# Shaping an antibody against a bacterial nucleoside phosphorylase

A phenylalanine in a loop, flanked by a tyrosine and a glutamate, marks this site on the target, a bacterial pyrimidine/purine nucleoside phosphorylase. The binder is an antibody Fv, numbered sequentially along each chain. All structures and binding outcomes here are predictions, with no measurements behind them.

Target sequence: MIAVNQYFEGKVKSMSFENSQGQVTSGVMDVGEYTFSTTKNELMQVICGELSVKLAGQDSYSSYPSGTEFTVAANAEFEVSVKQQTAYLCFYR

Starting design: VH: EVQLQESGPSLVKPSQTLSLTCSVTGVSVTSDWWNWIRKFPGNKFEYMGYIERSGSTYYNPSLKSRISFTRDTSKNQFYLKLNSVTTEDTATYYCAIKNAPIWGAGTTVTVSS VL: DVVMTQSPVSLPVSLGDQASISCRSSQSLELDNGVAYLHWFLQKPGQSPKLLIYKVSNRASGVPDRFSGSGSGTDFTFKISRVEAEDLGVYFCFQYLHGPRTFGGGTKLEIK

Predicted complex (target, then binder):
């Protein structure tokens, strides 16, 4: 059975698993504002929807619509603003 | 420099509505998200909820039927309303920004007849 | 709700002593990526809480290096390497991964 995790007042729901691509999280973010931190380098892929993301050291948000991706360095903090429910994948490197 | 200050009545009677104001300086109330937190006698904190940049709100389920948050961009303030108070709502009420790096000074509210 | 259990409730020390405070959560505070969403606050008498440590081990701006945090999963520790008079007050852990967000019951650091 695959467990569903939920975070941030139920606004984020995810499933974490491992396959030939390593450790993966598949999830959906609801409309809202989030601050995340990393321990490893993360590759974020936006599958459906759009994430507005402010990475460490940046002064403003950049838009990542469906079909785009971005990376976050290890041991970094980043902010995400979500204006529509958005599905994503996260790969840990 | 971000600063927050709570204001409102220090005494409210049971069954009335408690209304508190958080005044914000140093940043626009619409550029961030904002919290209400209260501390009961005996060092017990309760997280009450937040209002996001969009105006969307989250309320602690224990309070959801009685609580509402609003804000006023022209005054740079955000507000707490808590309906139907009882003596168990006696607490010091704080406002805070984001994941609570900066808090207001707190305002003590006693609910008593 | 996620229950946050602090121990001890009261921690009498002499100035210059090391202090150690435990916080245990009823559920893991780790996001999928292993990052735990736990803060430590100090509240001195008559003052608002001040953030000391964010996300387990990161000192907030202006916080002396004698303050540290560690832990993972459900078990977290806050330490002061050498207690000074300005460190006295009540320390709280706080989790913000799970809704509703919850605080520990506090640990009073006091002179014995």

## Step 1: Heavy-chain W33->I

Does predicted binding go down after this CDR-H1 change?

Result: No, it goes up, and I33 joins the working design. Both side chains only graze target E33, while the backbone of light-chain D32 gains a hydrogen bond to target Q23. The local contacts do not explain the improvement.

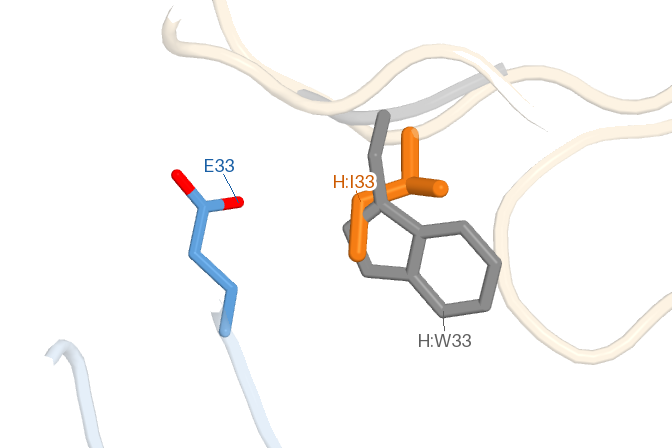
Heavy-chain W33->I near target E33, with the old side chain gray, the new one orange and the target blue. Each close-up shows one of several predicted models, with close polar atoms joined by dashes; the description keeps to bonds found in a majority of the models.

## Step 2: Light-chain Y37->P

What does this CDR-L1 change do to predicted affinity?

Result: It lowers it sharply, so Y37 stays. Tyrosine rests against target F8 and hydrogen-bonds to the backbone of target S37. Proline loses the bond and hardly reaches F8, suggesting that the aromatic ring and its hydroxyl matter here.

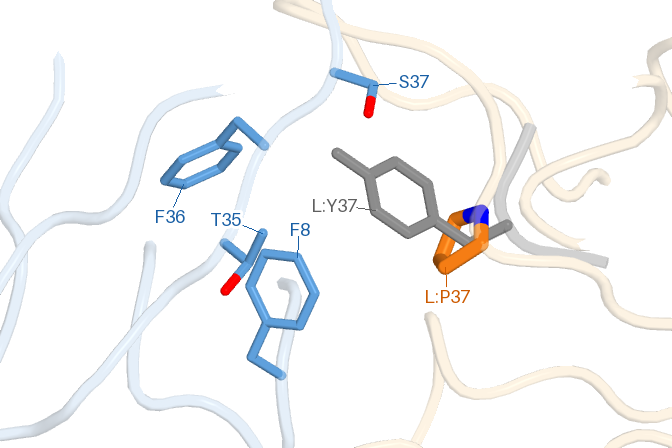
Light-chain Y37->P with target F8, T35, F36 and S37.

## Step 3: Light-chain V35->F

Is this CDR-L1 variant predicted to bind less well than the working design?

Result: Yes, far less well, and it is dropped. Valine sits against target S37 and T38, whereas phenylalanine meets S37 and T39. The ring may be too bulky for this polar patch.

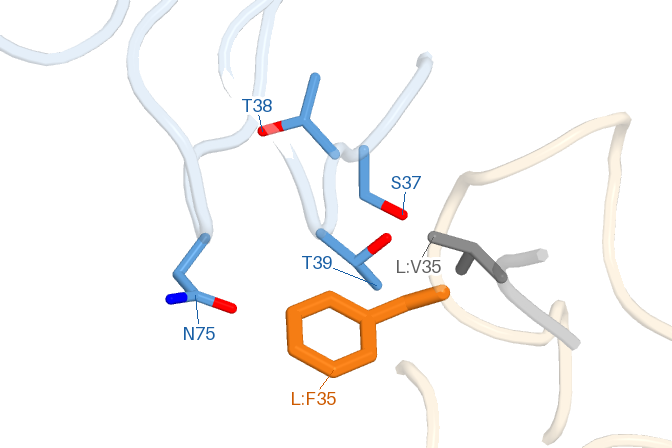
Light-chain V35->F with target S37, T38, T39 and N75.

## Step 4: Light-chain V35->H

How would you describe this change's impact on binding?

Result: Strongly negative in the model, so V35 stays. Histidine keeps valine's contacts, reaches target T39, and hydrogen-bonds to target N75 and the T38 backbone. However, light-chain N33 loses its bonds to target S37 and E42. Both larger replacements probably fit this space poorly.

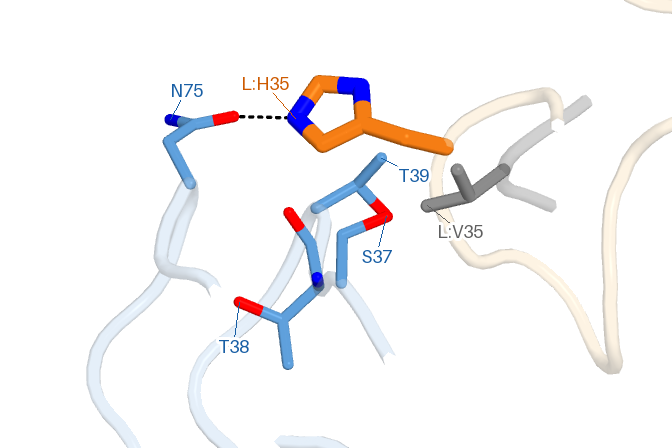
Light-chain V35->H with target S37, T38, T39 and N75.

## Step 5: Light-chain D32->L

Would this CDR-L1 change make a stronger or weaker binder?

Result: Much weaker, by prediction, and D32 remains. Aspartate hydrogen-bonds to target N5, Y7, S14 and S16. Leucine still touches N5, Y7 and S16, but its side chain cannot hydrogen-bond, which likely leaves these polar groups without a partner.

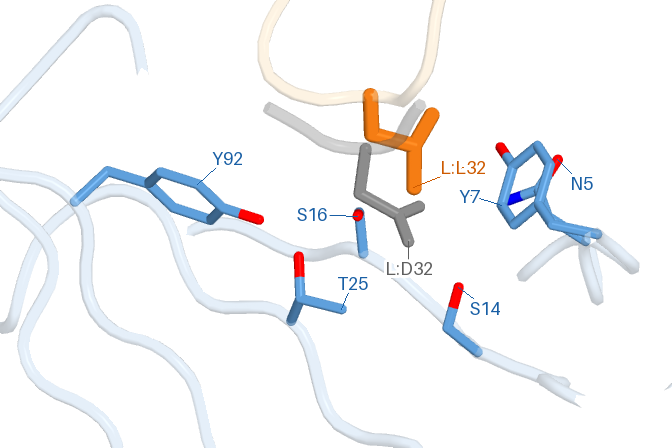
Light-chain D32->L with target N5, Y7, S14, S16, T25 and Y92.

## Step 6: Light-chain L31->F

Does predicted binding fall with this CDR-L1 change?

Result: No, it rises greatly, and F31 is carried forward. Both residues nestle against target Y7, F8 and F36, but a ring probably fills this aromatic cluster better. The gain comes even though light-chain D32 loses its bonds to target S16 and Q23.

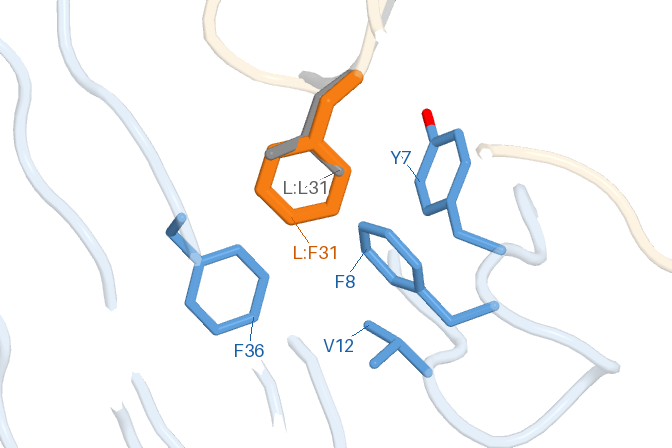
Light-chain L31->F with target Y7, F8, V12 and F36.

## Step 7: Heavy-chain Y50->I

What happens to computed affinity with this CDR-H2 change?

Result: It drops steeply, so Y50 stays. Tyrosine lies against target E9 and hydrogen-bonds to E9 and K11. Isoleucine makes no lasting target contact, presumably because it is shorter and lacks a polar tip.

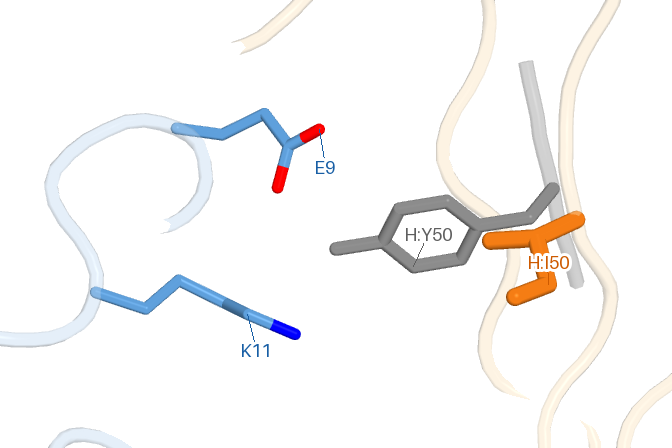
Heavy-chain Y50->I with target E9 and K11.

## Step 8: Light-chain G99->T

Does this CDR-L3 variant bind less well in the model?

Result: Yes, less well, and G99 remains. Glycine only brushes target E9. Threonine presses against it and bonds to its backbone, while light-chain F31 gains contact with target V12. These additions do not explain the loss; the loop may need glycine's conformational freedom.

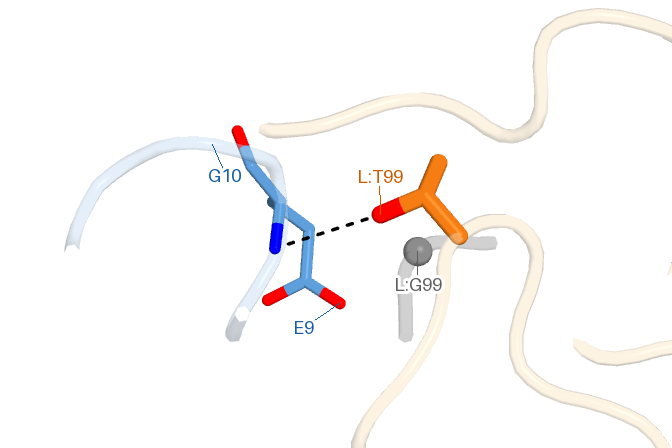
Light-chain G99->T with target E9 and G10.

## Step 9: Light-chain Y37->P

What is this change's impact now that light-chain F31 is present?

Result: Strongly negative for predicted binding, so Y37 stays. Proline gives up tyrosine's hold on target F8 and S37, and light-chain N33 loses its bond to S37. New bonds from light-chain N33 to target Q23 and light-chain V35 to target S37 apparently cannot compensate.

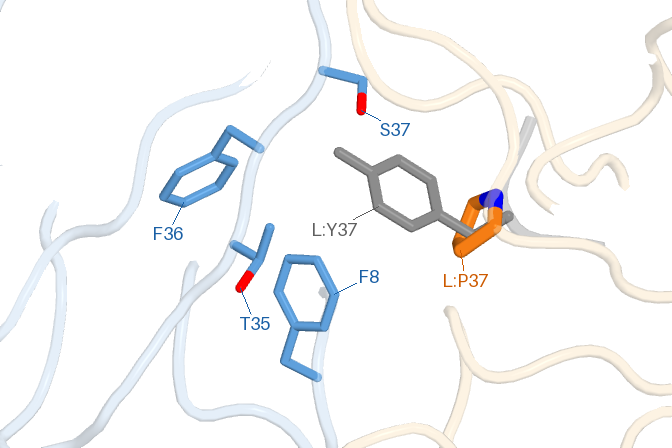
Light-chain Y37->P with target F8, T35, F36 and S37.

## Step 10: Light-chain K55->L

Would you expect a stronger or weaker binder from this CDR-L2 change?

Result: Stronger, by prediction, and L55 enters the working design. Lysine touches and hydrogen-bonds to target S37 and forms a salt bridge with target E77. Leucine merely skims S37. Lost contacts do not explain a gain, though lysine's bonds may not repay the cost of shedding water.

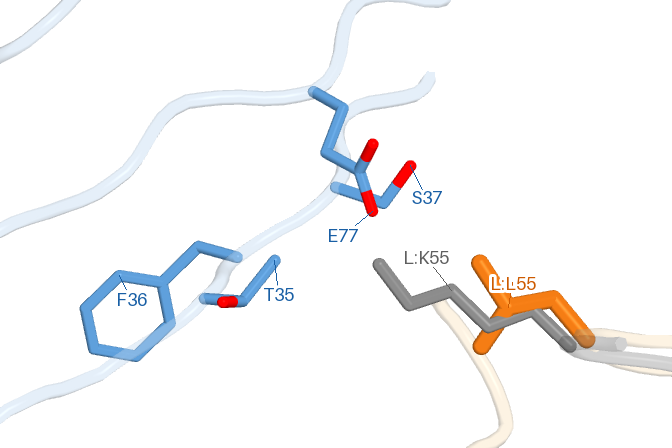
Light-chain K55->L with target T35, F36, S37 and E77.

## Step 11: Heavy-chain Y50->L

Does modelled binding go down after this change?

Result: Yes, a long way, and the change is discarded. Leucine loses tyrosine's bonds to target E9 and K11 and finds no stable contact. As with isoleucine, a purely hydrocarbon side chain seems unsuited to this charged pair.

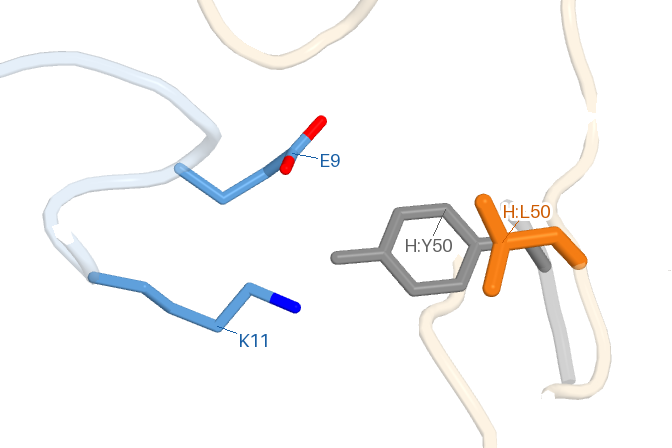
Heavy-chain Y50->L with target E9 and K11.

## Step 12: Heavy-chain Y50->H

What does histidine here do to predicted affinity?

Result: It lowers it, though less than isoleucine or leucine, and Y50 remains. Histidine only grazes target E9 and K11. Its polar ring is probably too short to reproduce tyrosine's hydrogen bonds.

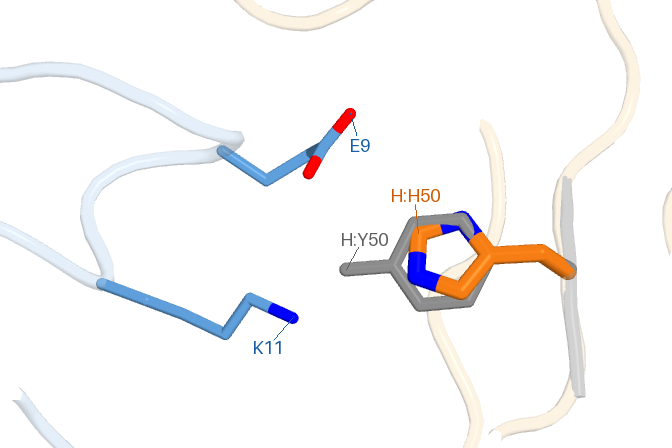
Heavy-chain Y50->H with target E9 and K11.

## Step 13: Heavy-chain Y58->K

Is this CDR-H2 variant expected to bind less well than the working design?

Result: Yes, less well, so it is set aside. Tyrosine leans on target E9, while lysine lies against target K11 instead. Losing the ring and bringing like charges together may both contribute.

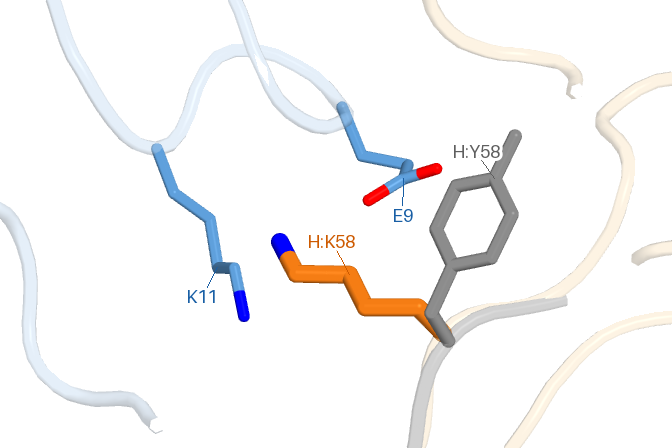
Heavy-chain Y58->K with target E9 and K11.

## Step 14: Heavy-chain Y58->E

How would you describe the effect of glutamate here?

Result: Negative for predicted binding, and Y58 stays. Glutamate keeps the contact with target E9, but heavy-chain Y50 no longer rests against that residue. Since either charge does worse, the ring itself likely matters.

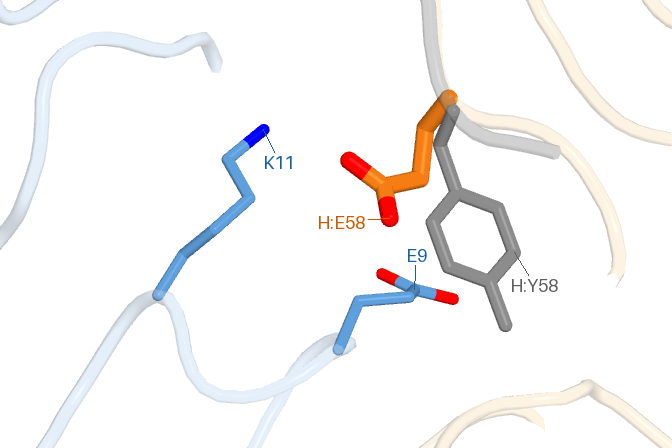
Heavy-chain Y58->E with target E9 and K11.

## Step 15: Light-chain F31->L

Would this change give a stronger or weaker binder?

Result: Much weaker in the model, so F31 stays. Leucine still meets target Y7, F8 and F36, and light-chain D32 regains its bonds to target S16 and Q23. The aromatic fit appears to outweigh those bonds.

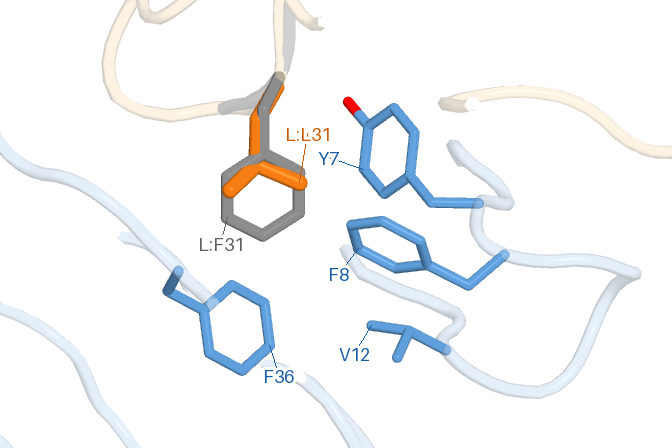
Light-chain F31->L with target Y7, F8, V12 and F36.

## The final design

The best design carries heavy-chain W33->I with light-chain L31->F and K55->L. It is predicted to bind far better than the start, and its interface is modelled with confidence.

Final design: VH: EVQLQESGPSLVKPSQTLSLTCSVTGVSVTSDIWNWIRKFPGNKFEYMGYIERSGSTYYNPSLKSRISFTRDTSKNQFYLKLNSVTTEDTATYYCAIKNAPIWGAGTTVTVSS VL: DVVMTQSPVSLPVSLGDQASISCRSSQSLEFDNGVAYLHWFLQKPGQSPKLLIYLVSNRASGVPDRFSGSGSGTDFTFKISRVEAEDLGVYFCFQYLHGPRTFGGGTKLEIK

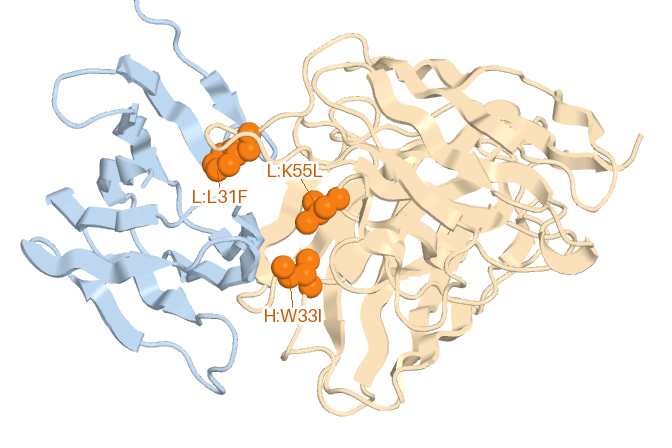
The final complex, with the target pale blue, the binder pale orange and the changed side chains as orange spheres.

## What this target wants

On the light chain, the predictions favor phenylalanine at 31 against target Y7, F8 and F36, aspartate at 32 among polar groups, compact valine at 35, and tyrosine at 37 beside target F8. Leucine is preferred over lysine at 55.

On the heavy chain, they favor tyrosine at 50 to bridge target E9 and K11, tyrosine at 58 against E9, and isoleucine over tryptophan at 33. Modelled salt bridges also join heavy-chain E52 to target K11, heavy-chain R53 to target E33 and E79, and light-chain R101 to target E9, though no step tests them.

The predictions argue against leucine at light-chain 32, bulky rings at 35, proline at 37 and threonine at 99. On the heavy chain, they disfavor shorter side chains at 50 and either charge at 58.